Engineer: The target is D,D-heptose 1,7-bisphosphate phosphatase from Katanobacteria: MGKKKVLFLDRDGTLIREPENGVIDKLSDFRLLPDVIESLGKLKFAGYTFVIVSNQPGLGKGRINPEGFYEVHKEMLKLFAMDKIFFDEVLFCPHNEEENCECRKPKTGLLTEYLRNNDIDMERSFVIGDRHTDIELAKNLGVKSVRVSAENDSDAYFTSNSWKEIVRYILDYQF

The starting nanobody, numbered sequentially along its chain, is: EVQLVESGGGLVQAGGSLRLSCVASGINLRRYVMAWYRQPPGNERDWVATIYRGHSSYADSVKGRFTVSRDNAKNTLYLQMNSLEPEDTATYYCWDFNNTIWGQGTLVTVSS

Here is the predicted structure of the unmutated complex.
């Protein structure tokens, strides 16, 4: 009986398109990134479990309309569920950096209970995100990192702006 | 299913105090980021306060006057409101950032 292989996923700029103003609280602003559903489907078939970990400081500052935020969140989950893709947890930190909370990435506080309740295969697990703070989160967790970017990040184990390339990397090197 | 039920609202004179309660079922409050929002008459909901573990944060308009807290044993979130002003008049809602639909809220009216 093996440990869980987990992908710790950022949301904005990783699963969905990041808006110019950094706020997604209307369905009209919501779009999945190319190939995300197909890619997570392949990773699910390979035995990966998914957890979303996202900093959403607009909620803590009142910049995000909470009704619209929830509507977008439900639509995103519905689209994934139509292809039988489910998340073990979806975790948001609403704090600004100056609040010095324990949950805002790259701190690991949002994951404390998840990590306590699950036996994680650290060597086969990844953090995937579009920001350097996701790379730092991976280091703090002791897992590998993938940077979603057109520009190489030498601190990441792999960098690509293509979900198809990311899937190939994960599947080709996980034996 | 998640259910949040707010209570403790009422009519209060300016300068007065109220404590609001939010009783949760279907979730365990200690696991999630919880917040208070308020909706002034005819306006959109505004963020008031957030709590997660030992960290709390407040909108500038209420900082120093309002305190958010919770009792994990009672699965209840609180908002202590002091030095109330007429502009604090609103329906107050509690919120779980991950799972919640809005409840009915609890109306606070501050008279001058």
């Amino acid at each position: 009986m093996g440990k869980k292989k987990v992908l710790f996923l950022d949301r904005d700029g990783t699963l969905i398109r990041e808006p110019e103003n950094g706020v997604i609280d209307k369905l009209s602003d919501f779009r999945l990134l190319p190939d995300v559903i197909e890619s997570l489907g392949k990773l699910k078939f390979a035995g990966y479990t998914f957890v979303i970990v996202s900093n959403q400081p607009g909620l803590g500052k009142g910049r995000i309309n909470p009704e619209g935020f929830y509507e977008v969140h439900k639509e995103m989950l519905k689209l994934f569920a139509m292809d039988k893709i489910f998340f073990d947890e979806v975790l948001f930190c609403p704090h600004n950096e100056e609040e010095n909370c324990e949950c805002r990435k790259p701190k690991t506080g949002l994951l404390t209970e998840y990590l306590r309740n699950n036996d994680i295969d650290m060597e086969r697990s990844f953090v995937i995100g579009d920001r350097h703070t996701d790379i730092e989160l991976a280091k703090n967790l002791g897992v590998k990192s993938v940077r979603v970017s057109a520009e190489n990040d030498s601190d990441a184990y792999f960098t690509s702006n293509s979900w198809k390339e990311i899937v190939r990397y994960i599947l080709d090197y996980q034996f | 299913e998640v259910q949040l039920v707010e209570s403790g609202g009422g009519l209060v004179q300016a300068g007065g105090s109220l404590r609001l309660s939010c009783v949760a079922s279907g979730i365990n409050l200690r696991r999630y980021v919880m917040a208070w929002y308020r909706q002034p008459p005819g306006n959109e909901r505004d963020w008031v306060a957030t709590i997660y573990r030992g960290h709390s944060s407040y909108a500038d308009s209420v900082k120093g006057r309002f305190t958010v807290s919770r009792d994990n044993a009672k699965n209840t979130l609180y908002l202590q409101m002091n030095s109330l002003e007429p502009e604090d008049t609103a329906t107050y809602y509690c919120w779980d950032f991950n799972n919640t639909i809005w409840g009915q809220g609890t109306l606070v009216t501050v008279s001058s």

Analyst: All structures and effects on binding here are computed, not measured.

Engineer: Are V33→S in CDR1 and Y52→K in CDR2, together, expected to enhance or reduce affinity?

Analyst: They are expected to reduce it, so neither is kept. V33 rests against the target's P94, while Y52 lies against its C103 and hydrogen-bonds to its G109 backbone. The mutant has no reliable pose. Losing nonpolar surface may be the cause, but I can't separate the two replacements.

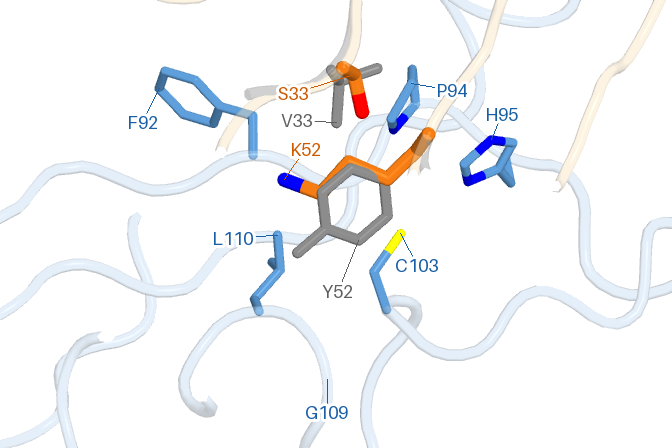
V33→S and Y52→K, overlaid on the earlier pose near the target's P94, C103 and G109, with old side chains gray, new ones orange and target residues blue. Each close-up shows one of several predicted models, with close polar atoms joined by dashes; the description keeps to bonds found in a majority of the models.

Engineer: Does H55→K in CDR2, with F97→W in CDR3, weaken or strengthen the predicted association?

Analyst: It strengthens it greatly, making this the best design so far. K55 keeps histidine's contact with the target's C101, adds H95 and E99, and hydrogen-bonds to the E99 backbone. W97 gives up the target's P94 but keeps L59 and reaches I64, P66 and F69, a greasy patch that plausibly suits the larger ring. Hydrogen bonds shift elsewhere too, and neither replacement can take sole credit.

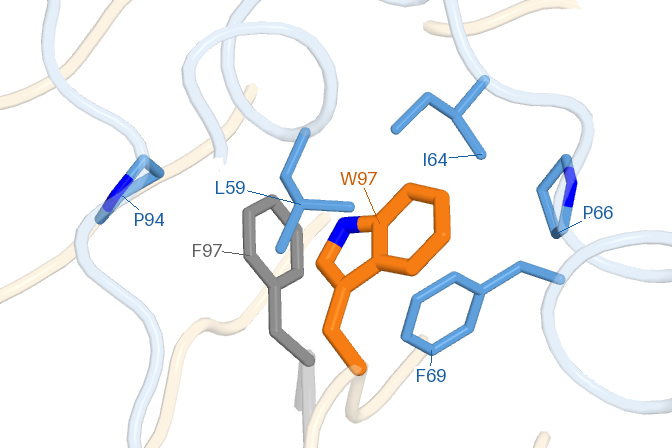
F97→W beside the target's L59, I64, P66, F69 and P94.

Engineer: If we make Y32→W in CDR1, do we lose predicted affinity?

Analyst: Yes, it falls sharply, so Y32 stays. Tyrosine only grazes the target's E89, yet with tryptophan the binder has no dependable pose. That slight contact doesn't explain the loss; perhaps the bulkier ring disturbs the loop.

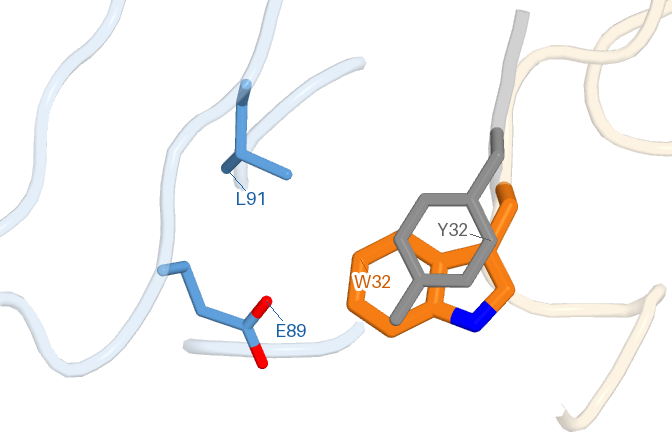
Y32→W near the target's E89 and L91.

Engineer: Does the T50→Q mutant, in CDR2, still hold onto the modelled target as well as before?

Analyst: No, it is predicted to hold on far less well, and we keep T50. Both residues touch the target's G60, but only threonine hydrogen-bonds to the L59 backbone. The binder's S57 also loses its bond to the G60 backbone. Glutamine is probably too long to sit so close to the target's main chain.

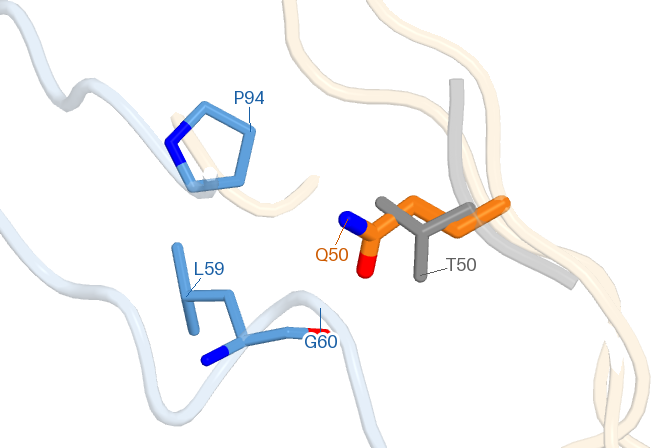
T50→Q beside the target's L59, G60 and P94.

Engineer: What consequence does S56→T in CDR2 have for predicted binding?

Analyst: Essentially none, so S56 remains. Neither residue makes lasting contact with the target. The bond from the binder's T50 to the target's L59 disappears here too, which suggests that losing it is not enough to explain the glutamine result.

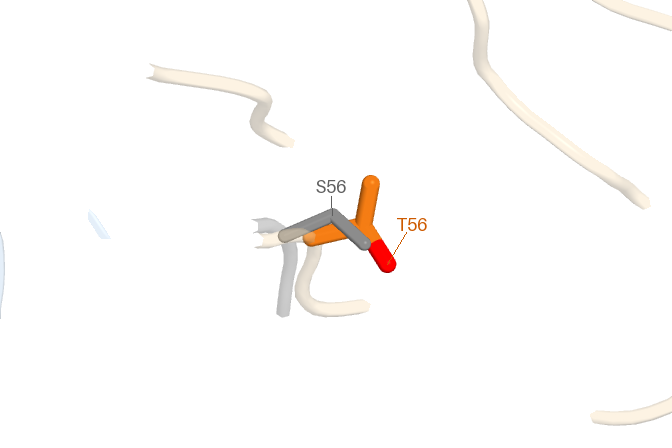
S56→T, with no target residue close enough to be drawn.

Engineer: Which direction does predicted affinity move with T100→M in CDR3?

Analyst: It stays about level, and the replacement isn't adopted. Methionine meets the same helical target residues as threonine: F69, Y70 and H73. The extra length seems to offer no advantage.

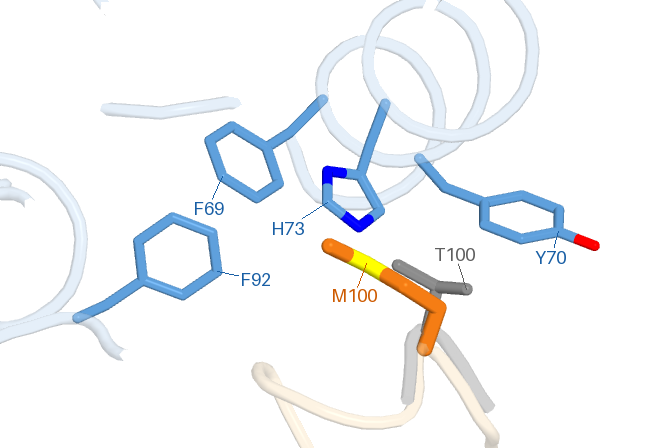
T100→M beside the target's F69, Y70 and H73.

Engineer: Is Y52→F expected to enhance or reduce affinity?

Analyst: It is expected to enhance it, giving a new best design so far. Either ring nestles against the target's P94, H95, C103 and L110, with a hydrogen bond from the binder's backbone to H95. Tyrosine's earlier bond to the target's G109 is already absent in the design we are changing, so removing the hydroxyl may spare a polar group a largely nonpolar setting. The binder's Y32 also gains a hydrogen bond to the target's E89.

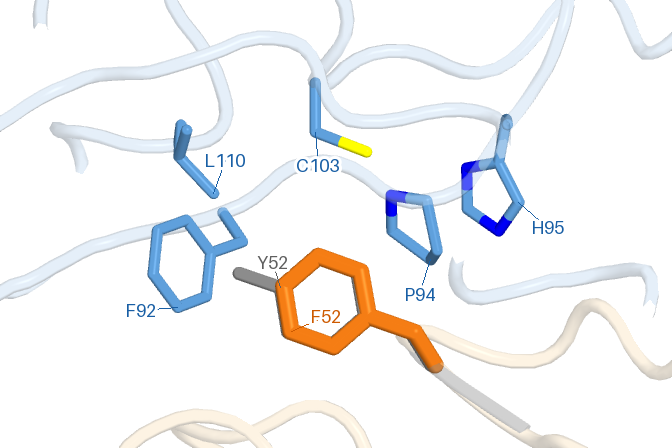
Y52→F among the target's P94, H95, C103 and L110.

Engineer: Does R30→S in CDR1 weaken or strengthen the predicted association?

Analyst: It does neither, and R30 stays. Arginine forms a salt bridge with the target's E113, while serine makes no steady contact. The bridge appears dispensable, perhaps because water competes for those charges.

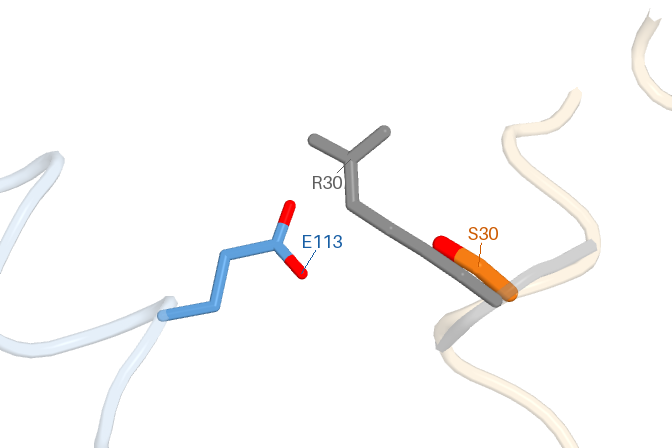
R30→S near the target's E113.

Engineer: If we make F52→L, do we lose predicted affinity?

Analyst: Yes, it falls, so F52 is retained. Leucine still touches the target's P94, H95 and C103, but loses L110 and the backbone hydrogen bond to H95. Being nonpolar seems insufficient here; the ring's reach and flat shape probably matter too.

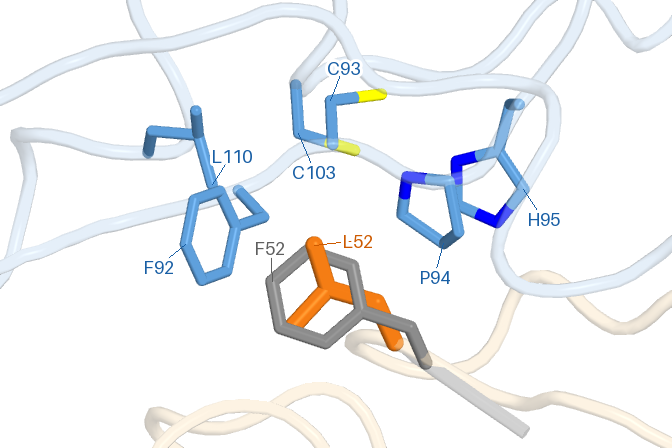
F52→L among the target's P94, H95, C103 and L110.

Engineer: With S57→E in CDR2 and W97→Y, does the binder still hold onto the modelled target as well as before?

Analyst: No, its predicted hold is much weaker, and both are dropped. E57 trades serine's hydrogen bond to the target's G60 backbone for a salt bridge with K61, but also sits against the target's negatively charged E99. Y97 keeps the target's L59, P66 and F69 but misses I64. Repulsion, poorer packing or both could be responsible.

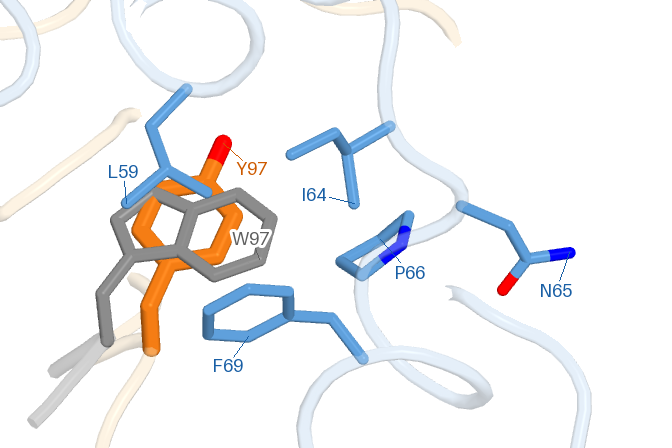
W97→Y beside the target's L59, I64, P66 and F69.

Engineer: What consequence does T100→G have for predicted binding?

Analyst: Binding becomes stronger in the prediction, so this is now the best design so far. Threonine lies against the target's F69, Y70 and H73, whereas glycine merely brushes Y70. However, the backbone of the binder's N99 now hydrogen-bonds to Y70, and its V33 and W102 gain contact with the target's L59 and E67, respectively, while a few CDR1 contacts go. Glycine may let CDR3 settle in a way that neither threonine nor methionine allows.

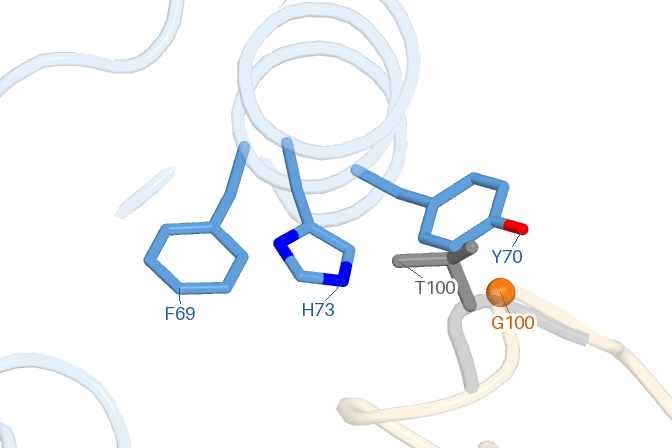
T100→G beside the target's F69, Y70 and H73.

Engineer: Which direction does predicted affinity move with R30→Y and R31→D in CDR1?

Analyst: Downward, so both arginines stay. R30 forms a salt bridge with the target's E113, and R31 with both E89 and E113. Y30 simply leans on E113, and D31 hardly reaches L91 and E113. Since R30 was dispensable earlier, I suspect the charge reversal beside those glutamates, though this pair can't prove it.

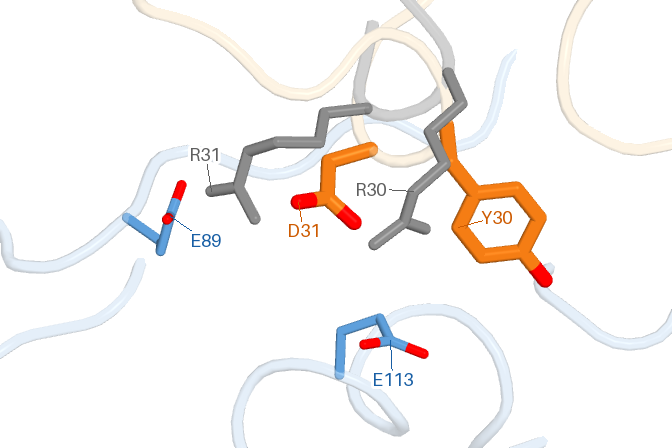
R30→Y and R31→D near the target's E89 and E113.

Engineer: Is R31→I alone expected to enhance or reduce affinity?

Analyst: It is expected to reduce it, and R31 is kept. Isoleucine touches the target's E113 but cannot replace the salt bridges to it and E89. The binder's V33 and T50 also lose contact with the target's L59. With R30 still present, this suggests that position 31 is where positive charge counts.

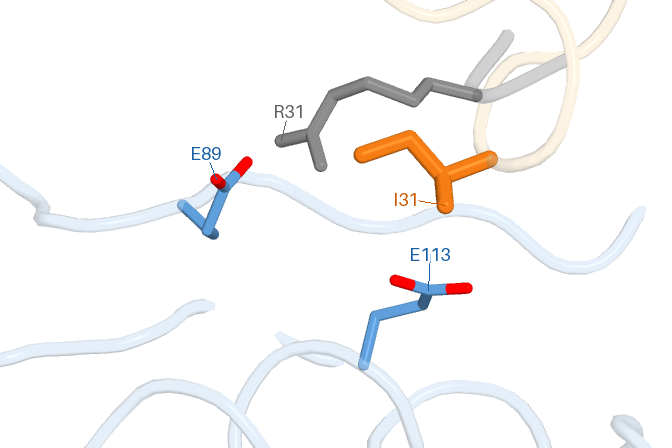
R31→I near the target's E89 and E113.

Engineer: Does W97→S weaken or strengthen the predicted association?

Analyst: It weakens it severely, so W97 stays. Serine leaves the target's L59, I64, P66 and F69 and touches only F92. The binder's W95 picks up L59 and F69 but lets go of Y70, apparently a poor substitute. This single replacement supports the need for a large hydrophobic side chain at 97.

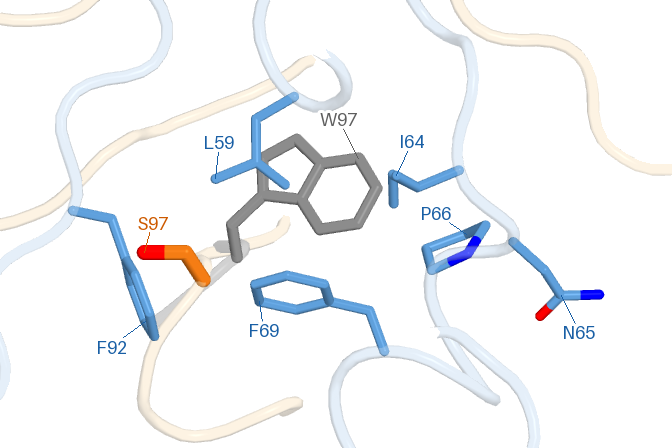
W97→S near the target's L59, I64, P66, F69 and F92.

Engineer: If we make V33→I with R53→L in CDR2, do we lose predicted affinity?

Analyst: Yes, it falls, and neither is carried forward. I33 keeps valine's contact with the target's P94 but exchanges L59 for F92. L53 touches the target's C103 and loses arginine's hydrogen bond to the G109 backbone. The binder's R31 also loses its bridge to the target's E89. Lost polar contacts may outweigh the new packing, but either replacement could be behind that.

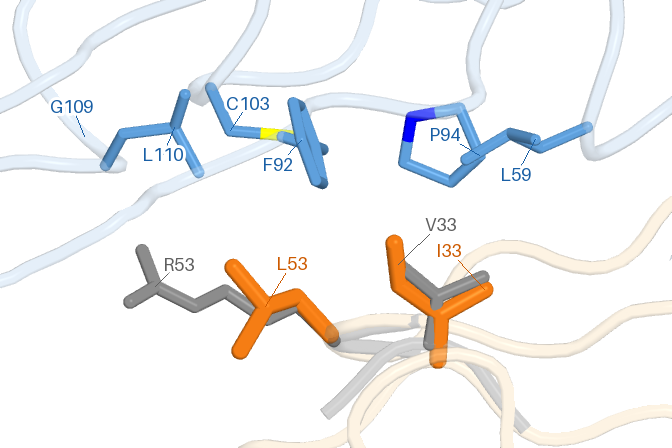
V33→I and R53→L near the target's L59, F92, P94, C103 and G109.

Engineer: Which design is best overall?

Analyst: The one with Y52→F, H55→K, F97→W and T100→G, which has a confidently modelled interface and is predicted to bind far better than the start: EVQLVESGGGLVQAGGSLRLSCVASGINLRRYVMAWYRQPPGNERDWVATIFRGKSSYADSVKGRFTVSRDNAKNTLYLQMNSLEPEDTATYYCWDWNNGIWGQGTLVTVSS

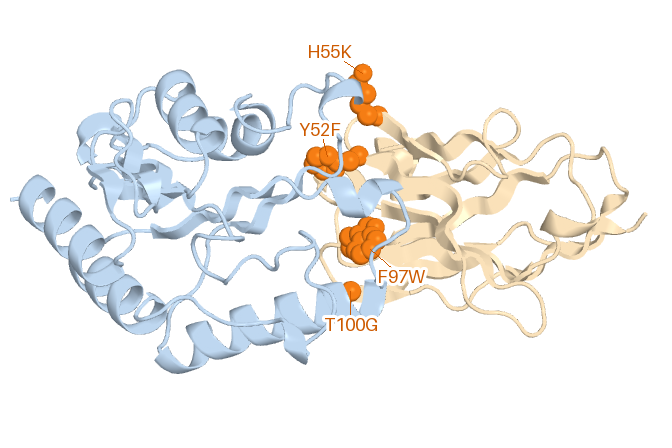
The whole final complex, with the target pale blue, the binder pale orange and side chains that differ from the start as orange spheres.

Engineer: What does this target want from a binder?

Analyst: The predictions favor aromatic side chains on two largely nonpolar patches: tryptophan at binder position 97 against the target's L59, I64, P66 and F69, and phenylalanine at 52 against its P94, H95, C103 and L110. They also favor arginine at 31 facing the target's E89 and E113, compact threonine at 50 beside its L59 and G60, and glycine at 100. The binder's K55 fits beside the target's E99, though its own contribution is never isolated. Framework residues Y37, R45, W47 and W102 contact the target's stretch from G60 to E67, but are untested.

Binder positions 30 and 56 tolerate the single replacements tried. The predictions argue against shrinking 52 or 97, removing the positive charge at 31, or putting tryptophan at 32 or glutamine at 50. Less certainly, since the evidence comes from paired replacements, they discourage acidic residues beside the target's glutamates.